# Nanobody substitutions against a bacterial DUF4286 domain-containing protein

A tyrosine on one strand of the target, a bacterial DUF4286 domain-containing protein, meets four side chains of the starting nanobody. Around it lies a largely aromatic and aliphatic surface, approached mainly by the binder's CDR1 and CDR2 loops. Every structure here, and every gain, loss or tie, is a computational estimate rather than a measurement.

Target sequence: MNLYEIWVDLAPGAKDRELISAIQNWLDHHVQNQTIETYRISRRKFGFGFAPLGEFHITIETSDLAQLDAAFSLTATRTGDVEHLHREVYSRVTNYHAALYRDFPDPQDMR

Starting nanobody: QVQLQESGGGLVQAGGSLRLSCAASGNILALIFLGWYRQAPGKEREFVAAIDFFGFTKYADSVKGRFTISRDNAKNTVYLQMNSLKPEDTAVYYCASGDREYWGQGTQVTVSS

This is the structural model for those sequences.
């Protein structure tokens, strides 16, 4: 499983429920097109340390690299609809951080 | 594999503008996060700007408000619009993948006073 991990804060003046609806609209579109397996949205309940962890955490799961490539291709070829869905999210967030994780140990190494 | 090709460098007077391009091809994983780095003579390579495939951006403090990174996903091309250029922006500019495993050849930017 590939895990696209995103952390963001709510932008000044943005509303949390509107941000969540925008993320759901965006990622439900990808689920419907089978370009991602699923996603999860969570909100920080308690933190520790000095790391700039965002208040909202989004995990996007893809089964393999081919599915992730399909997500990128969908974004590249559907500029009108997908661009609007993206804009509704990124206009409401700040402090964006992201990384791509994979399952570990690797499936090949578990033999 | 991944190939990154920069273009658009050159000589410009202080206060001027340049637009760099990075044409990318190959494995999608290496293209998810793309960025610009620069290296002046005798200095270490430093981060300039980065963008993910969704369009979220980050900038070094030294270039905020003057430089804009963007991407065209249909063309697999990332751009760096550099405005209000200063002599200290003189460097070789490199396009790189987010894991910094893949680099372009670099393009020279020279800002004269």
């Amino acid at each position: 499983m590939n895990l696209y991990e995103i952390w963001v804060d709510l932008a000044p003046g943005a509303k949390d429920r509107e941000l969540i609806s925008a993320i759901q609209n965006w990622l439900d579109h990808h689920v419907q097109n089978q370009t991602i397996e699923t996603y999860r949205i969570s909100r920080r309940k308690f933190g520790f340390g000095f790391a700039p962890l965002g208040e909202f955490h989004i995990t996007i799961e893809t089964s393999d690299l081919a599915q992730l490539d399909a997500a990128f291709s969908l974004t590249a070829t559907r500029t009108g609809d997908v661009e609007h869905l993206h804009r509704e999210v990124y206009s409401r967030v700040t402090n964006y951080h992201a990384a791509l994780y994979r399952d570990f140990p690797d499936p090949q190494d578990m033999r | 594999q991944v190939q990154l090709q920069e273009s658009g460098g050159g000589l410009v007077q202080a206060g001027g503008s340049l637009r760099l391009s990075c044409a990318a091809s190959g494995n999608i994983l290496a293209l998810i996060f793309l960025g610009w780095y620069r290296q002046a003579p005798g200095k270490e390579r430093e981060f300039v700007a980065a963008i993910d495939f969704f369009g979220f951006t980050k900038y070094a403090d030294s270039v905020k408000g003057r430089f804009t990174i963007s991407r065209d996903n249909a063309k697999n091309t990332v751009y760096l619009q550099m405005n209000s250029l200063k002599p200290e922006d003189t460097a070789v500019y490199y396009c790189a993948s987010g894991d910094r495993e893949y680099w372009g050849q670099g393009t020279q930017v020279t800002v004269s006073s």

Numbering runs sequentially along each chain, without an antibody scheme. All substitutions are in the binder. Each mutant is built on and compared with the reference, the best design so far.

## Leucine 29 to arginine, phenylalanine 33 to alanine, lysine 58 to phenylalanine

In CDR1, Leu29 packs on target Leu65, and Phe33 on target Tyr4, Ala98 and Ala99. In CDR2, Lys58 hydrogen-bonds to target His97. Binding is examined for this mutant, and the prediction is a loss relative to the reference. No reliable pose emerges, and the three effects cannot be separated.

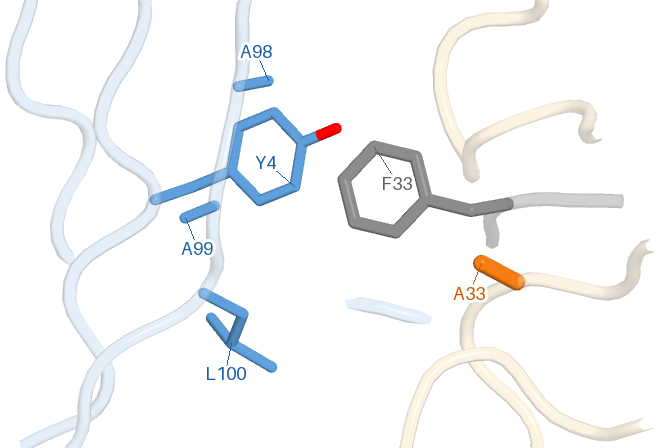
Phenylalanine 33 to alanine near target Tyr4, Ala98, Ala99 and Leu100, with the old side chain gray, the new one orange and target residues blue. Each close-up shows one of several predicted models, with close polar atoms joined by dashes; only those that persist from model to model count as bonds in the text.

## Leucine 29 to methionine

Leu29 rests against Leu65 on a target helix. For this mutant, predicted affinity holds steady. Met29 keeps that contact and reaches target Leu100, while neighboring contacts are both gained and lost. Either hydrophobic chain seems adequate, and leucine stays.

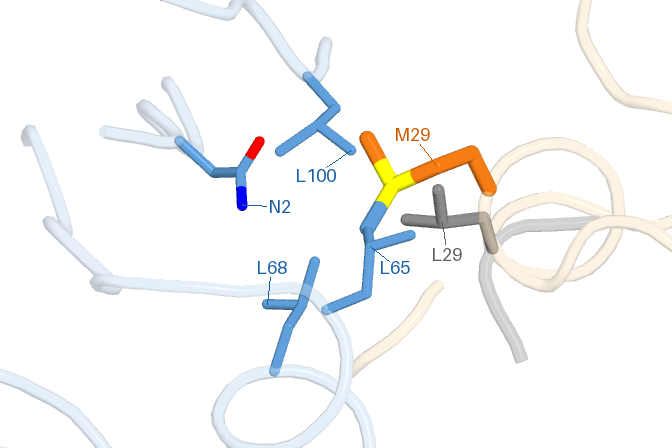
Leucine 29 to methionine near target Leu65, Leu68 and Leu100.

## Phenylalanine 53 to isoleucine, lysine 58 to tyrosine

In CDR2, Phe53 touches target Tyr4 and Phe72, and Lys58 bonds to target His97. Assessed together, these substitutions give a binder predicted to underperform the reference. Its placement is uncertain, so contacts offer no explanation.

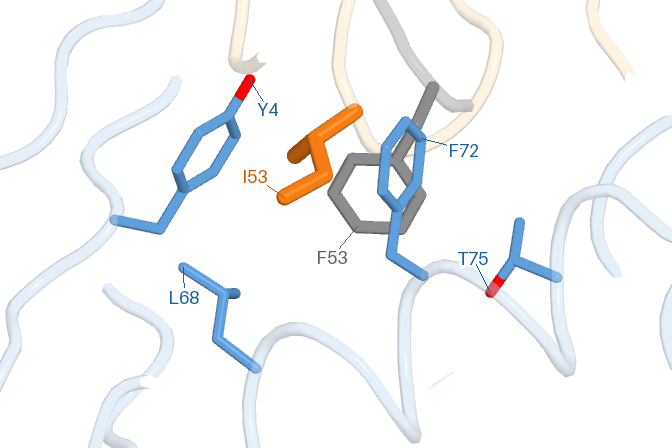
Phenylalanine 53 to isoleucine near target Tyr4, Leu68 and Phe72.

## Phenylalanine 53 to methionine, lysine 58 to leucine

The same two residues change, with their contacts to target Tyr4, Phe72 and His97 at stake. Under this pair, modelled affinity moves upward. Met53 keeps both aromatic partners and adds target Leu68 and Ala71, while Leu58 packs on target Tyr96. Binder Phe56 also gains target Trp26 and Val89. A flexible methionine may settle better between strand and helix, though neither substitution is isolated. This mutant becomes the reference.

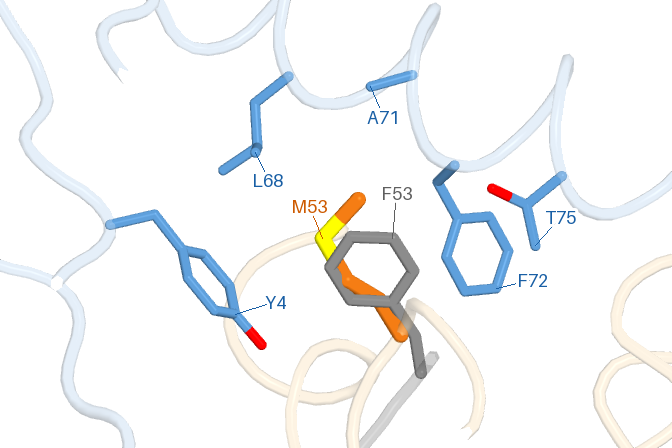
Phenylalanine 53 to methionine near target Tyr4, Leu68, Ala71 and Phe72.

## Phenylalanine 33 to leucine, methionine 53 to phenylalanine

Phe33 covers target Tyr4, Ala98 and Ala99, and Met53 lies among target Tyr4, Leu68, Ala71 and Phe72. The computed result is a large loss of binding, with no dependable pose. Restoring the ring at 53 may undo useful packing, but Leu33 could also be responsible.

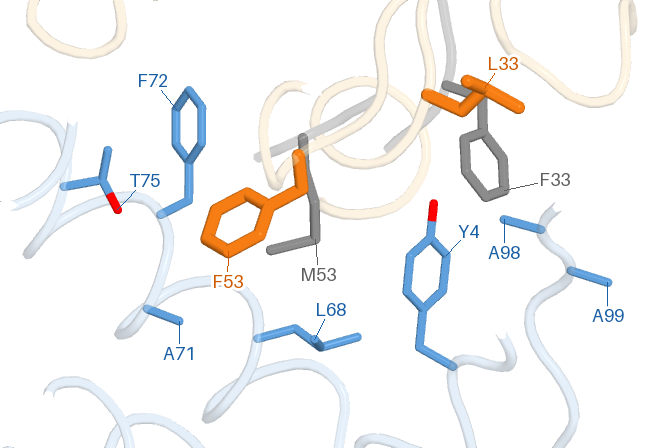
Methionine 53 to phenylalanine and phenylalanine 33 to leucine near target Tyr4, Phe72 and Ala98.

## Isoleucine 32 to proline

In the reference, CDR1 residue Ile32 touches target Leu100. Expected affinity declines for this mutant, and its binding geometry is unresolved. Proline restricts the backbone and lacks an amide hydrogen, which may distort the loop.

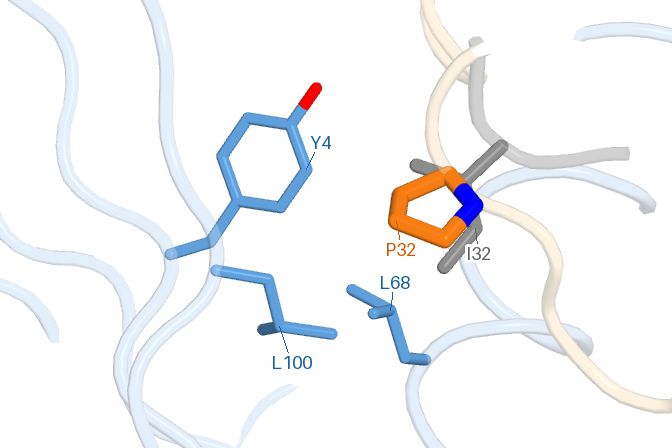
Isoleucine 32 to proline near target Tyr4, Leu68 and Leu100.

## Isoleucine 28 to asparagine, phenylalanine 56 to methionine

Ile28 in CDR1 packs on target Asp69 and Phe72. Phe56 in CDR2 sits among target Trp26, Val89, Tyr90 and Tyr96. This binder is predicted to underperform the reference by a wide margin and cannot be placed with confidence. Added polarity at 28 and the missing ring at 56 are both plausible causes.

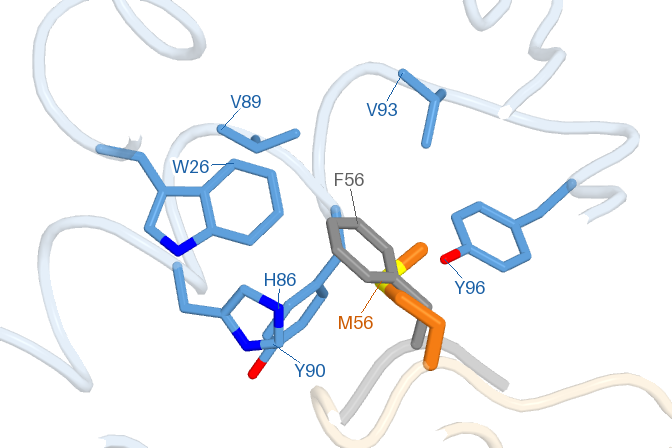
Phenylalanine 56 to methionine near target Trp26, Val89, Tyr90 and Tyr96.

## Isoleucine 28 to histidine, phenylalanine 54 to asparagine

Ile28 leans on target Asp69 and Phe72. Phe54 in CDR2 packs on target Tyr4, Trp26 and Ile60, and its backbone hydrogen-bonds to target His86. Under these substitutions, computed affinity moves sharply downward, leaving no trustworthy pose. Both put polar groups against largely nonpolar surfaces, which probably costs packing.

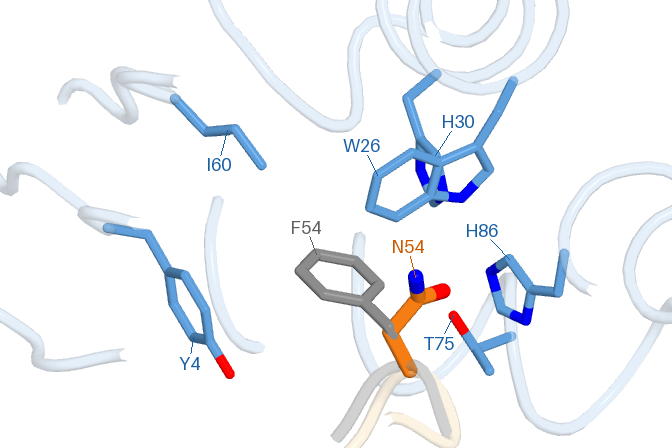
Phenylalanine 54 to asparagine, laid onto the earlier design's pose, near target Tyr4, Trp26, Ile60 and His86.

## Aspartate 52 to isoleucine

Asp52 in CDR2 hydrogen-bonds to target Tyr4 and Tyr96 and packs on the latter. Binding is examined for this mutant, and the prediction is a large loss, without a well-defined complex. An isoleucine side chain cannot accept hydrogen bonds, so both tyrosine hydroxyls probably lose their partner.

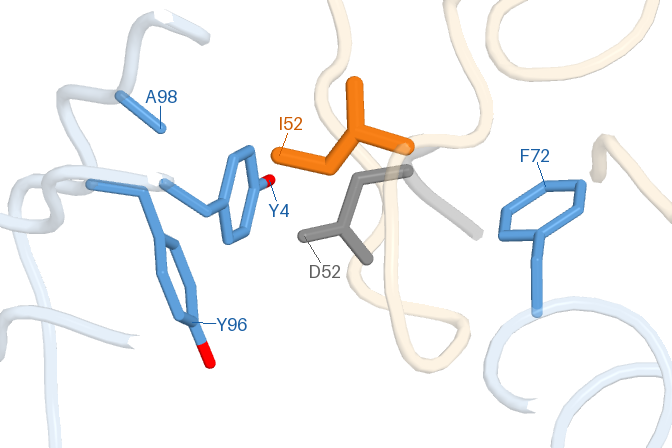
Aspartate 52 to isoleucine near target Tyr4 and Tyr96.

## Isoleucine 28 to tyrosine

Ile28 contacts Asp69 and Phe72 along a target helix. For this mutant, modelled affinity declines and the pose is uncertain. Tyrosine, like asparagine and histidine, brings a polar group that this spot may accommodate poorly.

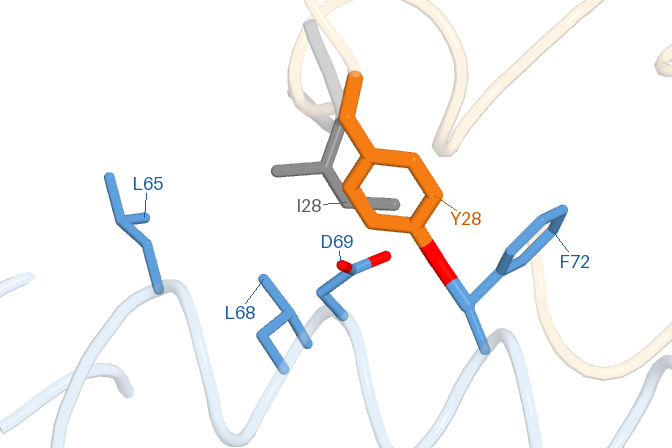
Isoleucine 28 to tyrosine near target Leu65, Leu68, Asp69 and Phe72.

## Methionine 53 to tryptophan

Met53 occupies the space between target Tyr4, Leu68, Ala71 and Phe72. Assessed with tryptophan there, the binder is expected to underperform the reference. No convincing pose is found, but the rigid indole may be too bulky.

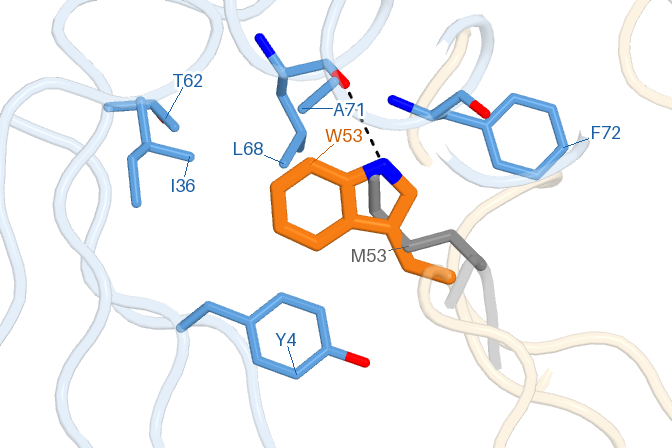
Methionine 53 to tryptophan near target Tyr4, Leu68, Ala71 and Phe72.

## Leucine 31 to tyrosine, methionine 53 to tyrosine

Leu31 in CDR1 only grazes target Phe72, while Met53 packs on it and on target Tyr4, Leu68 and Ala71. Under this pair, predicted affinity moves downward. Yet Tyr31 packs on Phe72, and Tyr53 keeps methionine's partners while hydrogen-bonding to Tyr4 and the target helix backbone. Binder Ile28 loses target Phe72, however, and Leu29 loses target Leu65. The rings may displace CDR1, outweighing their added contacts.

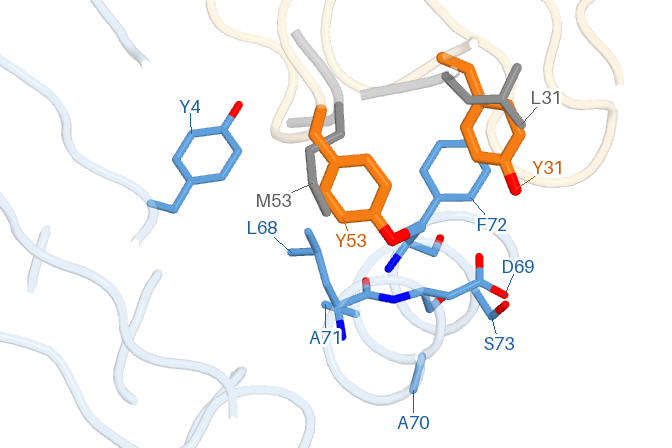
Methionine 53 to tyrosine and leucine 31 to tyrosine near target Tyr4, Leu68, Asp69 and Phe72.

## Phenylalanine 54 to tryptophan, glycine 55 to leucine

Phe54 meets target Tyr4, Trp26, Ile60 and His86, whereas Gly55 has no lasting contact. The computed result is a gain in binding over the reference. Trp54 keeps the backbone bond to His86 and packs on target Tyr4, Trp26, Ala71, Phe72 and His86, while binder Met53 gives up Tyr4, Leu68 and Ala71. Leu55 makes no persistent contact. The indole plausibly fills more of this aromatic hollow, though it is not tested alone. Both substitutions carry forward.

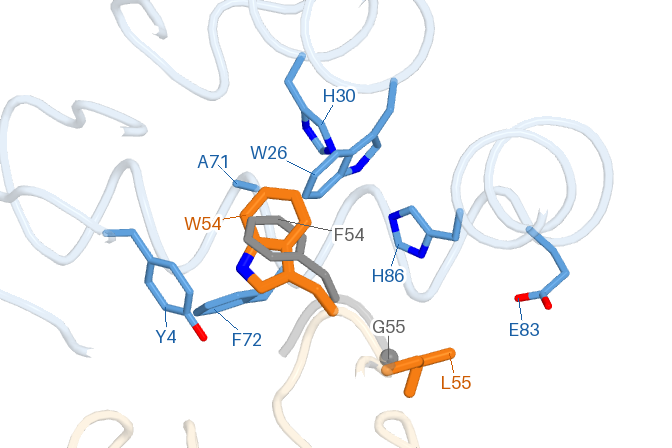
Phenylalanine 54 to tryptophan and glycine 55 to leucine near target Tyr4, Trp26, Phe72 and His86.

## Isoleucine 28 to leucine, threonine 57 to methionine, arginine 100 to glycine

Ile28 packs on target Asp69 and Phe72, Thr57 in CDR2 brushes target Tyr96, and Arg100 in CDR3 has no stable partner. For this mutant, predicted affinity improves. Leu28 adds target Leu68, Met57 reaches target Tyr90, and Gly100 stays out of contact. Wider hydrophobic coverage is a likely reason, although the credit cannot be divided. All three enter the reference.

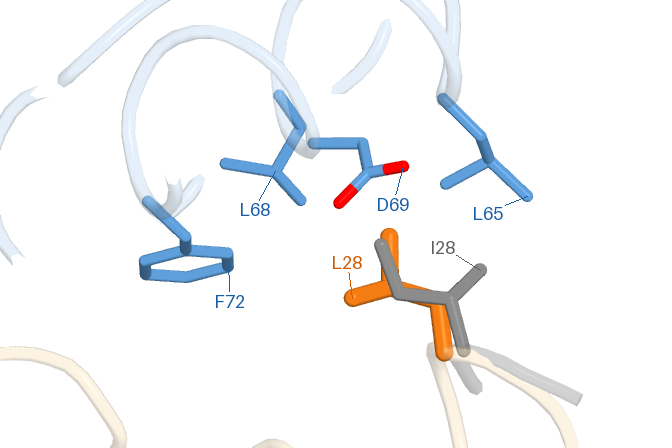
Isoleucine 28 to leucine near target Leu65, Leu68, Asp69 and Phe72.

## Phenylalanine 33 to isoleucine

Phe33 now packs on target Tyr4 and Ala98. Assessed with isoleucine, the binder is predicted to outperform the reference. Ile33 only skims target Tyr4, Tyr96 and Ala98, but binder Phe56 gains target Ile6 and Val8. The compact, branched side chain may let CDR2 seat more deeply. Smaller size need not suffice, since alanine and leucine appeared in losing combinations. Ile33 is kept.

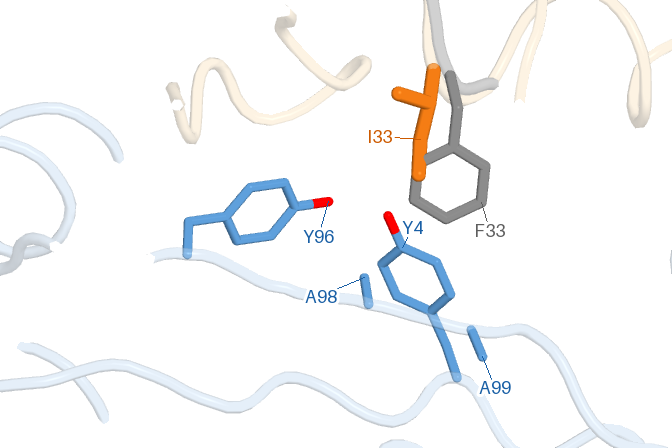
Phenylalanine 33 to isoleucine near target Tyr4, Tyr96 and Ala98.

## Leucine 28 to phenylalanine, leucine 55 to arginine

Leu28 spans target Leu65, Leu68, Asp69 and Phe72, and Leu55 now touches target Tyr90. Under these substitutions, modelled affinity hardly moves. Arg55 keeps Tyr90 and forms a salt bridge with target Glu83, but Phe28 lacks the Leu65 contact and binder Phe56 loses target Ile6. These changes may cancel, and the reference stands.

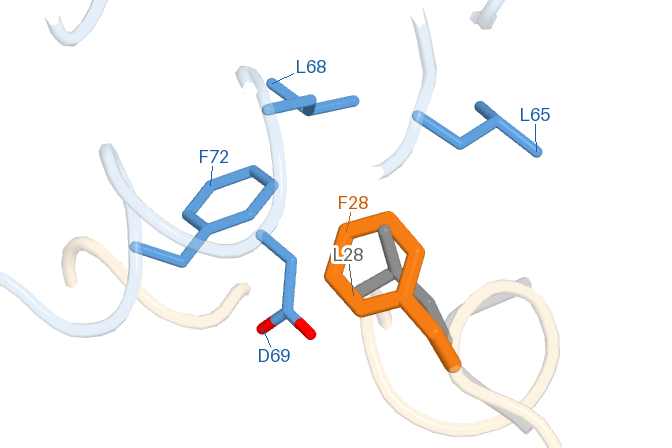
Leucine 28 to phenylalanine near target Leu65, Leu68, Asp69 and Phe72.

## The resulting design and what the target wants

The best design carries Leu28, Ile33, Met53, Trp54, Leu55, Met57, Leu58 and Gly100. It is predicted to bind far better than the start, with a confidently modelled interface.

Final nanobody: QVQLQESGGGLVQAGGSLRLSCAASGNLLALIILGWYRQAPGKEREFVAAIDMWLFMLYADSVKGRFTISRDNAKNTVYLQMNSLKPEDTAVYYCASGDGEYWGQGTQVTVSS

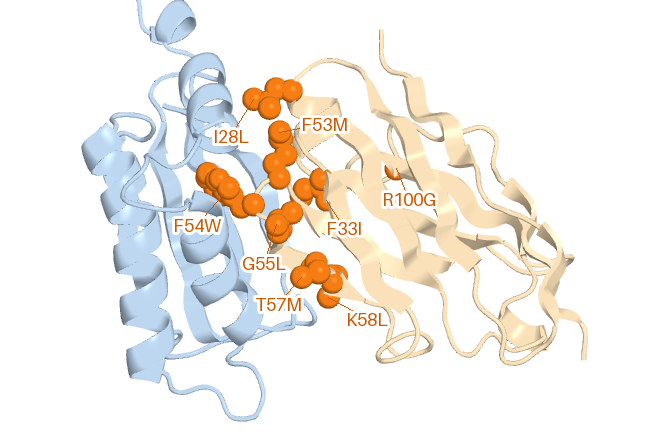
The whole final complex, with the target pale blue, the binder pale orange and side chains that differ from the start as orange spheres.

The predictions favor a hydrophobic CDR2 around one polar anchor, Asp52, which bonds to target Tyr4 and Tyr96. Aromatic side chains make the broadest contacts: Trp54 among target Tyr4, Trp26, Ile60, Phe72 and His86, and Phe56 across target Ile6, Val8, Trp26, Val89, Tyr90 and Tyr96. Beside them, the best design has flexible methionine at 53 and nonpolar chains at 55, 57 and 58, though these arrived only in combinations.

In CDR1, the predictions favor nonpolar residues at 28, 29 and 32 against the target helix bearing Leu65, Leu68 and Phe72, with compact isoleucine at 33. They argue against isoleucine in place of Asp52, proline at 32, tryptophan at 53 and tyrosine at 28. Less certainly, they disfavor other rings at 53, other polar residues at 28, and giving up the aromatics at 54 or 56.